A binder to the DUF503 domain-containing protein from Calditrichota faces a mixed chemical problem. The site spans a helix and a neighbouring strand, with aromatic and aliphatic side chains lying among acidic ones. Covering the nonpolar surface releases water, but any charge covered along with it needs a new partner.

Target sequence: MIVGILELELYLSGSDSLKYKRMILRSLRDRLRKKLNVSVAETALQEKWQRARLGIAVVSNRRAHADEVLQKAFALVDSVNEAEIIDHGFEYK

Starting antibody Fv: VH: EVKLQESGAELVKPGASVKLSCKASGYTFTSYNMDWVKQRPGQGLEWIGNIIIIIDQINYNEKFKNKATLTVDTSSSTAYMQLSSLTSDDSAVYYCARTPQSIGSKPTHAMDFWGQGTSVTVSS VL: DIVMTQSQKFMSTSVGDRVSITCKASQNVRRRVSWYQQKPGKSPKPLIYWASSRFTGVPDRFTGSRSGTDFTLTISNVQSEDLADYFCEQGSSSSSTFGAGTKLELK

Computed backbone of the complex, before any changes:
Amino acid sequence: MIVGILELELYLSGSDSLKYKRMILRSLRDRLRKKLNVSVAETALQEKWQRARLGIAVVSNRRAHADEVLQKAFALVDSVNEAEIIDHGFEYK
Amino acid sequence: EVKLQESGAELVKPGASVKLSCKASGYTFTSYNMDWVKQRPGQGLEWIGNIIIIIDQINYNEKFKNKATLTVDTSSSTAYMQLSSLTSDDSAVYYCARTPQSIGSKPTHAMDFWGQGTSVTVSS
Amino acid sequence: DIVMTQSQKFMSTSVGDRVSITCKASQNVRRRVSWYQQKPGKSPKPLIYWASSRFTGVPDRFTGSRSGTDFTLTISNVQSEDLADYFCEQGSSSSSTFGAGTKLELK
Repeated sequence: MIVGILELELYLSGSDSLKYKRMILRSLRDRLRKKLNVSVAETALQEKWQRARLGIAVVSNRRAHADEVLQKAFALVDSVNEAEIIDHGFEYK
Repeated sequence: EVKLQESGAELVKPGASVKLSCKASGYTFTSYNMDWVKQRPGQGLEWIGNIIIIIDQINYNEKFKNKATLTVDTSSSTAYMQLSSLTSDDSAVYYCARTPQSIGSKPTHAMDFWGQGTSVTVSS
Repeated sequence: DIVMTQSQKFMSTSVGDRVSITCKASQNVRRRVSWYQQKPGKSPKPLIYWASSRFTGVPDRFTGSRSGTDFTLTISNVQSEDLADYFCEQGSSSSSTFGAGTKLELK
């Protein structure tokens, strides 16, 4: 069993409130779950208006499949105009 | 060896359409975006749009959204751009270029490899 | 829309000189700026990504730098083969904008 983990740090330059940030993160989370069947949570920086840390996880029998799903997750978050990825990391357990 | 092979030069009539191709080899086609860039003679570069192939998401420069149609065929590792309702302003060299999601640890989208370009000439 | 402004359309220099080509973003783009070289009749060639990182194979006489929204490509010890157009570009995975280009001419 492989657990793939993608951590992302996001910058939300247009965010002026926690309410706006949560709206953007909810939209990202819903899209990720719908398209990729992954687990998604904000793992740090919950108090910051313009920063967020997301954790994205997938369970698979194959390292290559977990990596493919996480690469799609990266691309999906990266495609959003309201958030910029400023740091990332992949981990497999 | 990475290669982006673009289709040959086109001479077309005003009002017609043309479909350009860009065949990729030497890398995992779905791991990169494919971007298209226009260059009129003696002019600068204009970004037309791209496909984020891994998620099948197409993005257009607003200027070109009613001019260009971008598609891919992942089974042949080929990207396509159709240009419609051609006018003399569409006479240009068109490049395909691939774009990574990141380079090393840096989340950057630089066009790290370019095709040789396809010349399109719209006859008057 | 983000505009990338290269205010100098032409620059003249001599072999061995140091030249700086500038590019200004209309808003904060962080470090999402790349530089390309295009020689006559050729495809653009990538030089710099992430504002200041060189692509593999690019000579270290090419350096990129950033000060706020001002980006600079510096060519030290200019060589005759550096005759080309130079374009800055900002982009995300879903949008991109090029500067108008700067033509480097040797005297």

Binder residues carry the prefix H: or L: for the heavy or light chain, and target residues have none. Numbering is sequential along each chain. None of these binders has been made or assayed, so all structures and binding effects are predictions. Each round is compared with the parent sequence, the best design up to that point.

## Round 1: H:Pro107 and L:Ser93

H:Pro107Ile + L:Ser93Met makes predicted binding weaker. In the parent, H:Pro107 of CDR-H3 rests against the strand residues Ile85 and Ile86, while L:Ser93 of CDR-L3 hydrogen-bonds to the helix residue Asp78, including its backbone. The variant cannot be placed reliably on the target. It gives up both a loop-stiffening ring and a hydroxyl, and either could be responsible.

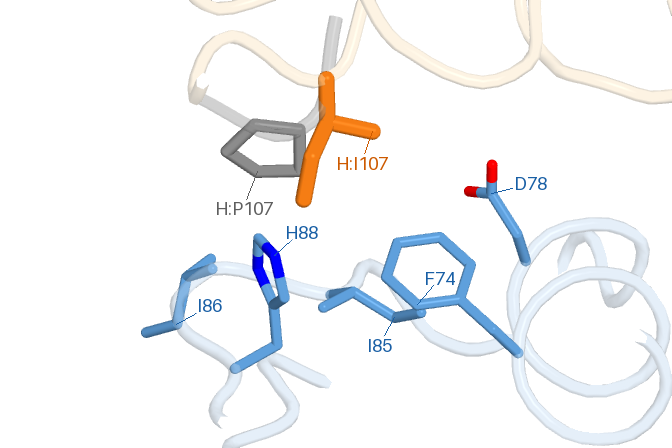
H:Pro107Ile near Ile85 and Ile86, with the old side chain in gray, the new one in orange and target residues in blue. The close-ups each come from a single predicted structure, whose polar contacts are dashed; the text goes by what most predictions agree on, which may be fewer bonds.

## Round 2: L:Ser93

Computed binding goes down with L:Ser93Lys. Lysine might seem a natural partner for Asp78, but the serine's hydrogen bonds give way to an uncertain binding mode. Its charge probably sits on too long a chain to stand in for the hydroxyl.

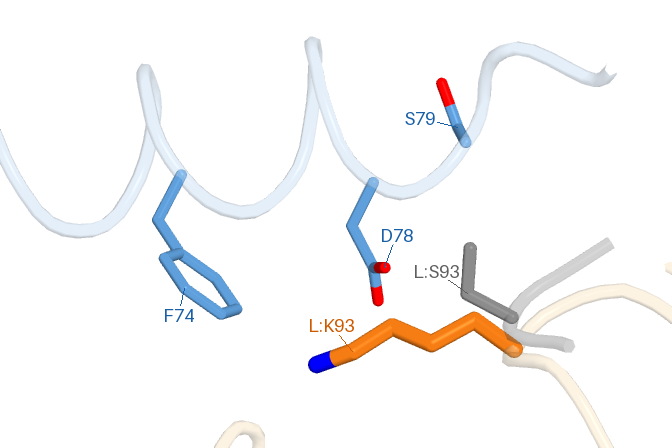
L:Ser93Lys with Phe74, Asp78 and Ser79.

## Round 3: L:Ser93

L:Ser93Ile is disfavored by the calculation. Isoleucine still touches Asp78, but the hydrogen bonds are gone. Hydrocarbon contact appears to be a poor exchange for them beside an acidic residue.

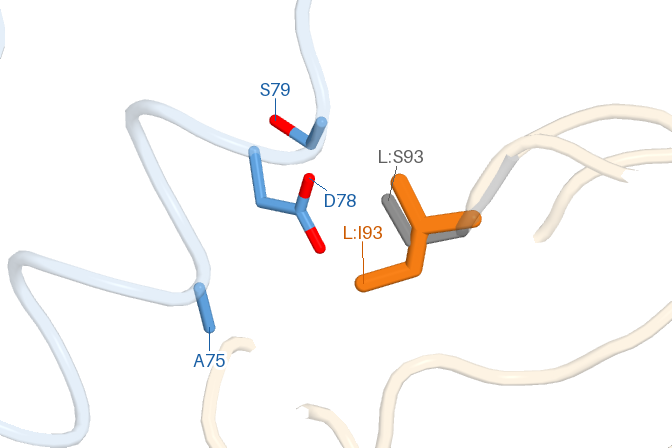
L:Ser93Ile with Ala75, Asp78 and Ser79.

## Round 4: L:Ser93

L:Ser93Tyr brings a large predicted loss. No dependable arrangement replaces the serine's bonding to Asp78. Tyrosine keeps a hydroxyl but carries it beyond a bulky ring, presumably too far out to do the same job.

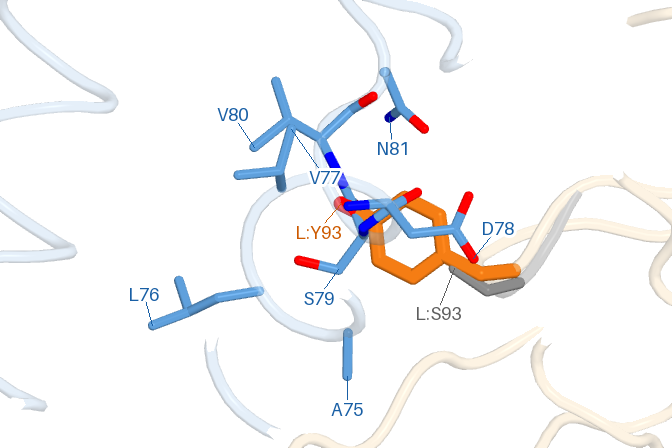
L:Ser93Tyr laid onto the parent's pose, near Asp78, Ser79 and Asn81.

## Round 5: L:Arg30 and L:Arg32

With L:Arg30Lys + L:Arg32Lys, predicted binding is much weaker. These CDR-L1 arginines form salt bridges with Glu84 on the strand, and L:Arg30 also lies against Tyr11. The lysine variant has no well-defined docking despite keeping the charge. Arginine's reach and flat, hydrogen-bonding guanidinium group may matter at one or both positions.

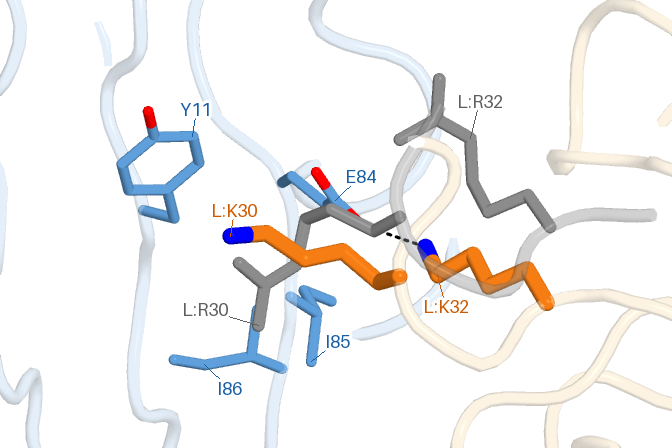
L:Arg30Lys + L:Arg32Lys with Tyr11, Glu84, Ile85 and Ile86.

## Round 6: L:Arg30

L:Arg30Gly leaves computed binding about the same, and the parent is kept. The position loses its Tyr11 contact and Glu84 salt bridge, while H:Ser102 gains a hydrogen bond to His88. That bond may compensate, or L:Arg32 may be partner enough for Glu84. This hints that L:Arg32 matters more in round 5, though it is never changed alone.

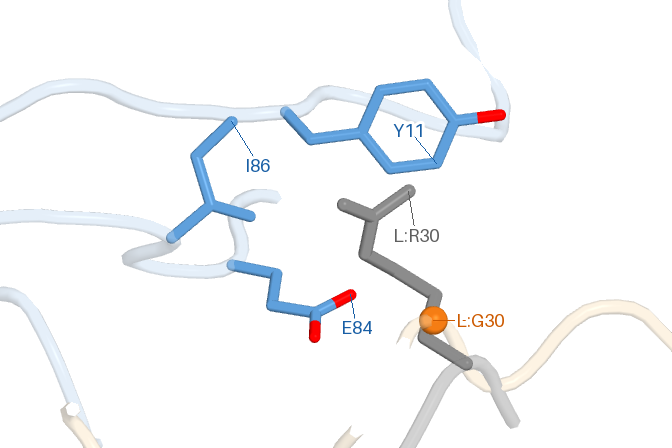
L:Arg30Gly with Tyr11, Glu84 and Ile86.

## Round 7: H:Thr30

H:Thr30Phe gives a predicted gain and is carried forward. The CDR-H1 threonine has no lasting target contact, whereas phenylalanine reaches Glu68 on the helix, plausibly covering the hydrocarbon part of its side chain. Hydrogen bonds also appear from H:Ser31 to Gln71 and from H:Ser102 to His88, so some of the benefit may be indirect.

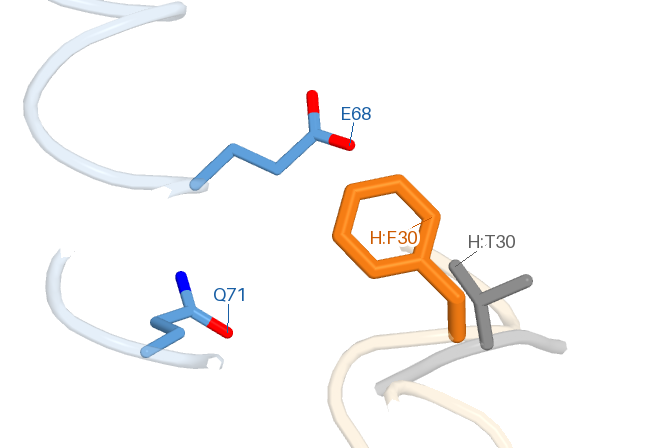
H:Thr30Phe with Glu68 and Gln71.

## Round 8: H:Ile55

Computed binding falls sharply with H:Ile55Asn. This CDR-H2 isoleucine sits against Ala75 and Leu76, a nonpolar patch on the helix, and with asparagine the complex becomes uncertain. The amide is similar in size, but it would likely shed water there without finding a hydrogen-bond partner.

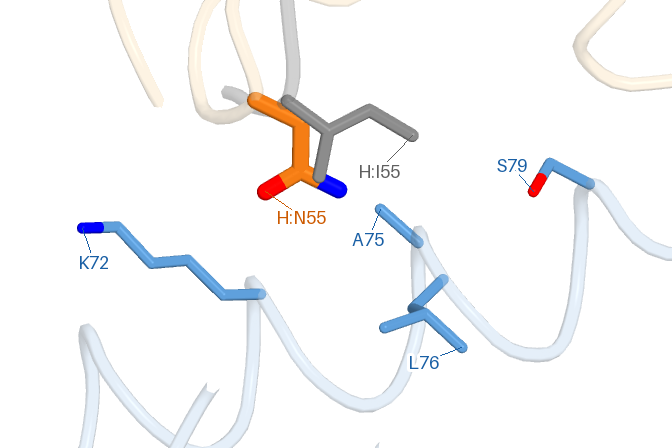
H:Ile55Asn with Lys72, Ala75, Leu76 and Ser79.

## Round 9: H:Gln101 and L:Ser93

H:Gln101Tyr + L:Ser93Tyr is strongly disfavored by the calculation. The parent has H:Gln101 of CDR-H3 against Phe74 and L:Ser93 bonded to the Asp78 backbone, while the variant has no reliable placement. L:Ser93Tyr alone causes a large predicted loss in round 4, so this says little about an aromatic residue at H:101.

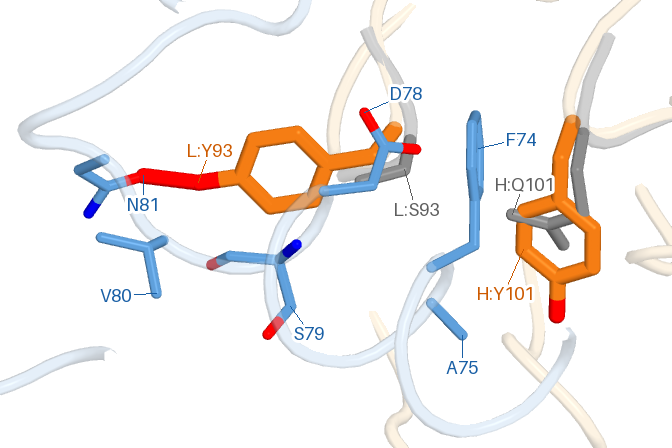
H:Gln101Tyr + L:Ser93Tyr with Phe74, Ala75, Asp78 and Ser79.

## Round 10: H:Ser105

Predicted binding is essentially unchanged by H:Ser105His, which is not retained. The CDR-H3 serine uses its backbone to hydrogen-bond to His88, and the histidine bonds to the backbone of that same residue. One polar link replaces another, apparently at similar value.

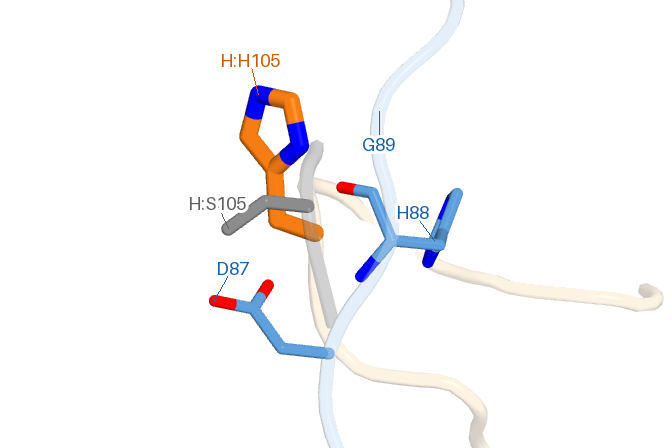
H:Ser105His with Asp87, His88 and Gly89.

## Round 11: H:Ser102 and L:Ser93

A large predicted loss follows H:Ser102Thr + L:Ser93Asp. The serines bond to His88 and the Asp78 backbone, respectively, and without them the binding mode is unresolved. Threonine keeps a hydroxyl, while aspartate brings a negative charge next to Asp78. Repulsion is a plausible cause, but the two substitutions are not separated.

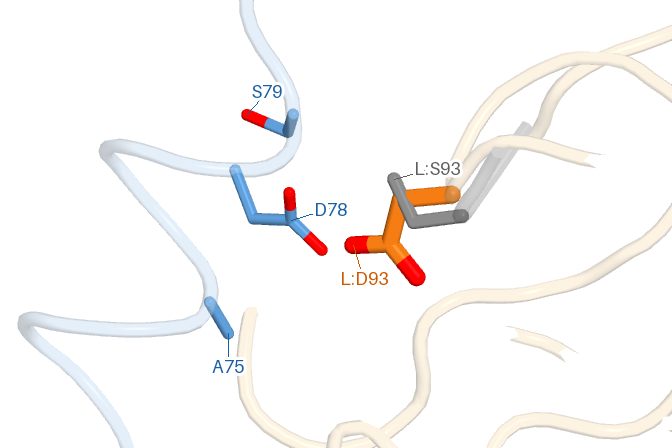
L:Ser93Asp with Ala75, Asp78 and Ser79.

## Round 12: L:Ser93

L:Ser93Tyr, now in the parent containing H:Phe30, makes predicted binding weaker. Here the tyrosine does settle, lying against Asp78 and Ser79 and hydrogen-bonding to Asn81 and the Ser79 backbone. The serine's bond to the Asp78 backbone is lost, however. The new contacts do not explain a decline, which suggests that the close fit of serine is worth more.

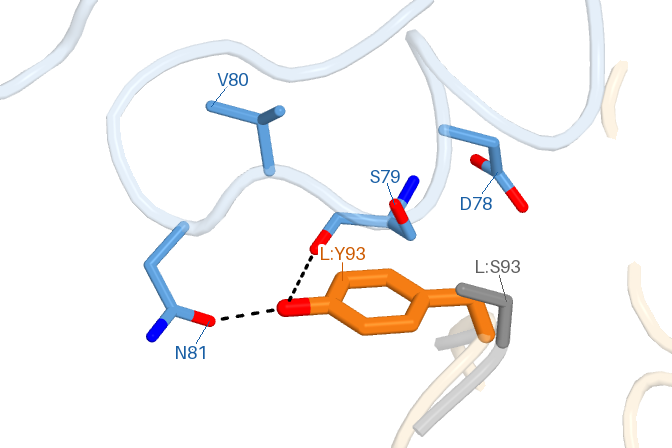
L:Ser93Tyr with Asp78, Ser79, Val80 and Asn81.

## Round 13: H:Ile55

H:Ile55Glu sends computed binding far down. The contact with Ala75 and Leu76 gives way to an ill-defined complex. Burying a carboxylate on that patch should be costly, and nearby Lys72 evidently offers no rescue.

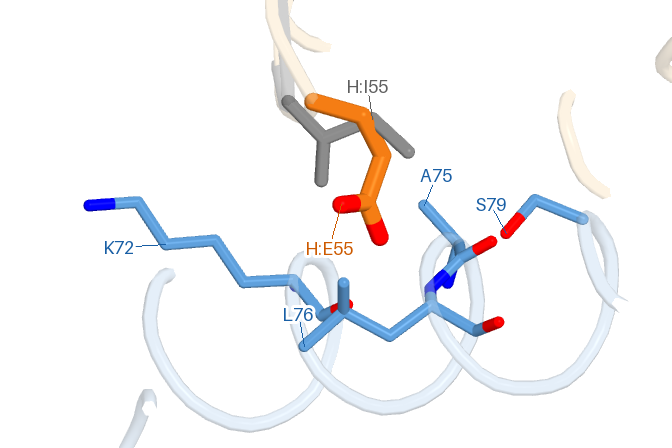
H:Ile55Glu laid onto the parent's pose, with Lys72, Ala75 and Leu76.

## Round 14: H:Ser102

H:Ser102Phe is favored by the calculation and joins the parent sequence. The CDR-H3 serine offers a hydrogen bond to His88, whereas phenylalanine nestles against Phe74, His88 and Phe90. These rings form an aromatic patch spanning helix and strand, and covering it probably more than repays the lost bond.

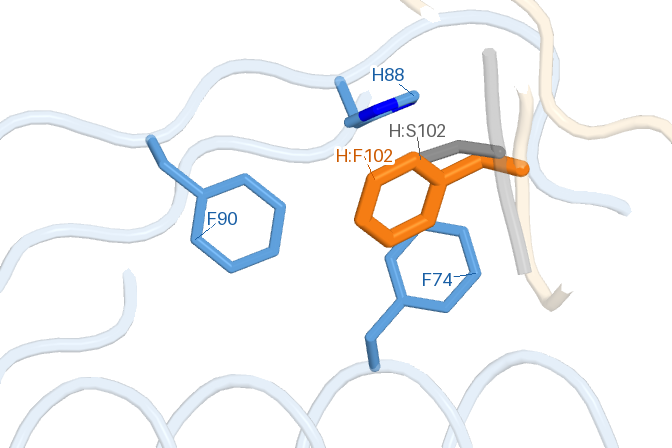
H:Ser102Phe with Phe74, His88 and Phe90.

## Round 15: H:His109

The calculation is indifferent to H:His109Arg, so histidine stays. In CDR-H3, a hydrogen bond to Asp78 becomes a salt bridge, and H:Gln101 gains a bond to the Ala75 backbone. The cost of stripping water from the charged pair may cancel its attraction.

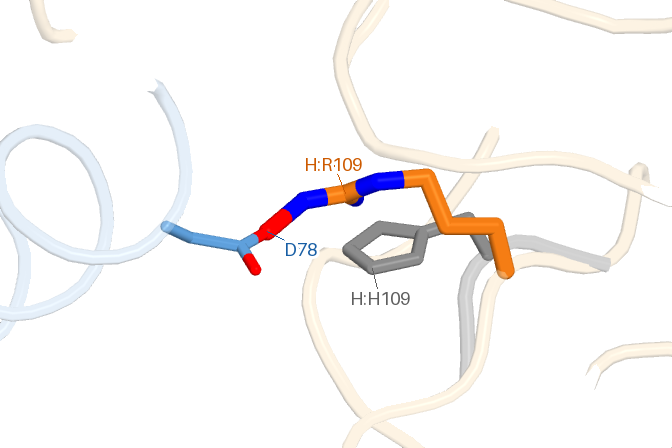
H:His109Arg with Asp78.

## Round 16: H:Ile55

Predicted binding is far weaker with H:Ile55Arg. Once again, losing the isoleucine at Ala75 and Leu76 leaves no trustworthy docking. Neutral polar, negative and positive side chains all fare badly here, which points to a need for nonpolar contact.

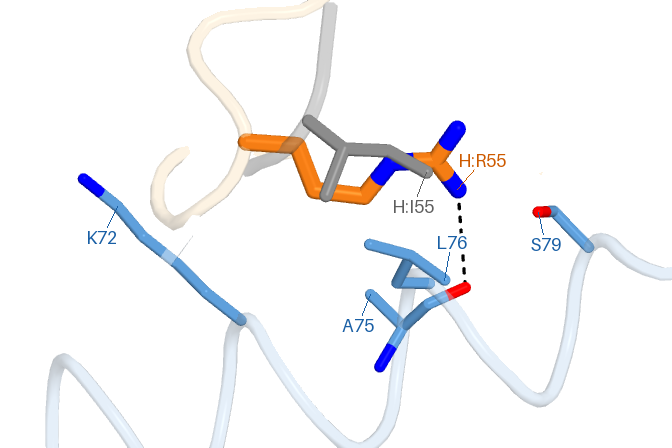
H:Ile55Arg with Lys72, Ala75, Leu76 and Ser79.

## Round 17: H:His109 and L:Ser96

H:His109Arg + L:Ser96His produces no clear predicted change, and neither substitution is kept. Arginine again replaces the hydrogen bond to Asp78 with a salt bridge, and L:Arg32 gains a bond to the Ile85 backbone. Neither serine nor histidine at L:96 in CDR-L3 engages the target steadily, consistent with a result like that of round 15.

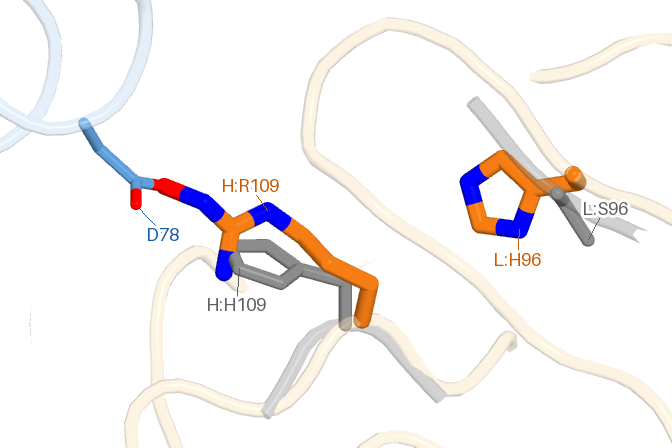
H:His109Arg + L:Ser96His with Asp78.

## Round 18: H:Gln101 and H:Phe102

Computed binding goes up with H:Gln101Phe + H:Phe102Tyr, and both are adopted. H:Phe101 keeps the glutamine's contact with Phe74 and extends it to Ala75. H:Tyr102 stays against Phe74, His88 and Phe90 and adds a hydrogen bond to Gln71. Meanwhile, the bonds from H:Ser31 to Gln71 and from the H:Ser105 backbone to His88 disappear. Broader nonpolar cover and a well-placed hydroxyl could both help, but neither substitution can be credited alone.

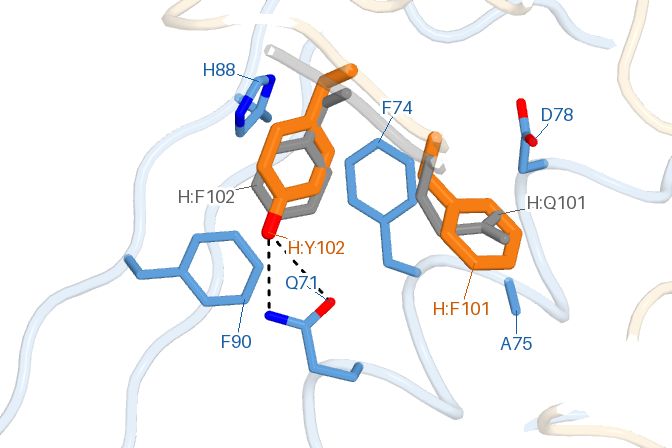
H:Gln101Phe + H:Phe102Tyr with Gln71, Phe74, Ala75, His88 and Phe90.

## The resulting design

The best design is that of round 18, which differs from the start by H:Thr30Phe + H:Gln101Phe + H:Ser102Tyr. Its predicted binding is far stronger than the starting design's, and its interface is modelled with confidence.

Final sequence: VH: EVKLQESGAELVKPGASVKLSCKASGYTFFSYNMDWVKQRPGQGLEWIGNIIIIIDQINYNEKFKNKATLTVDTSSSTAYMQLSSLTSDDSAVYYCARTPFYIGSKPTHAMDFWGQGTSVTVSS VL: DIVMTQSQKFMSTSVGDRVSITCKASQNVRRRVSWYQQKPGKSPKPLIYWASSRFTGVPDRFTGSRSGTDFTLTISNVQSEDLADYFCEQGSSSSSTFGAGTKLELK

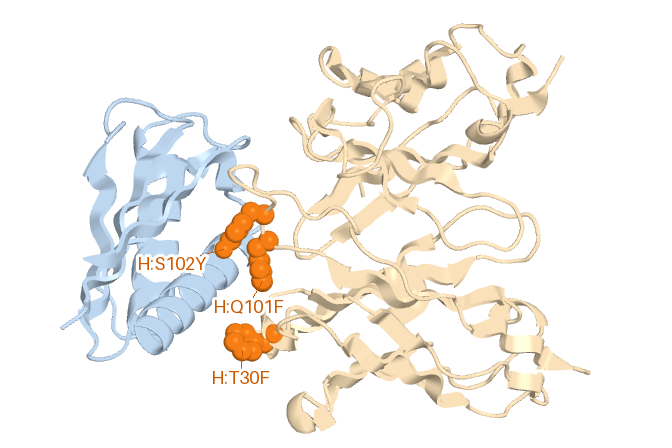
The whole final complex, with the target in pale blue, the binder in pale orange and the side chains that differ from the start as orange spheres.

## What this target wants

The predictions favor nonpolar cover over the helix and the adjoining aromatic patch. H:102 does best with a ring against Phe74, His88 and Phe90, and the best design combines tyrosine there with H:Phe101 over Phe74 and Ala75. H:Ile55 covers Ala75 and Leu76, beside H:Ile54 at Gln71 and Lys72, while H:Pro107 rests on Ile85 and Ile86. Phenylalanine is also favored at H:30, although its Glu68 contact is not evident in the final model.

The polar contacts appear to depend on fit as well as charge. The calculations prefer the small hydroxyl side chain of L:Ser93 at the Asp78 backbone and accept histidine or arginine at H:109. Arginine at L:32 is worth keeping for Glu84, whereas L:30 tolerates glycine. Hydrogen bonds from H:Gln57 to Arg31 and from the H:Gly104 backbone to His88 complete the modelled interface. The changes to avoid, on these predictions, are polar or charged residues at H:55, larger side chains at L:93, and exchanging both CDR-L1 arginines at Glu84 for lysine.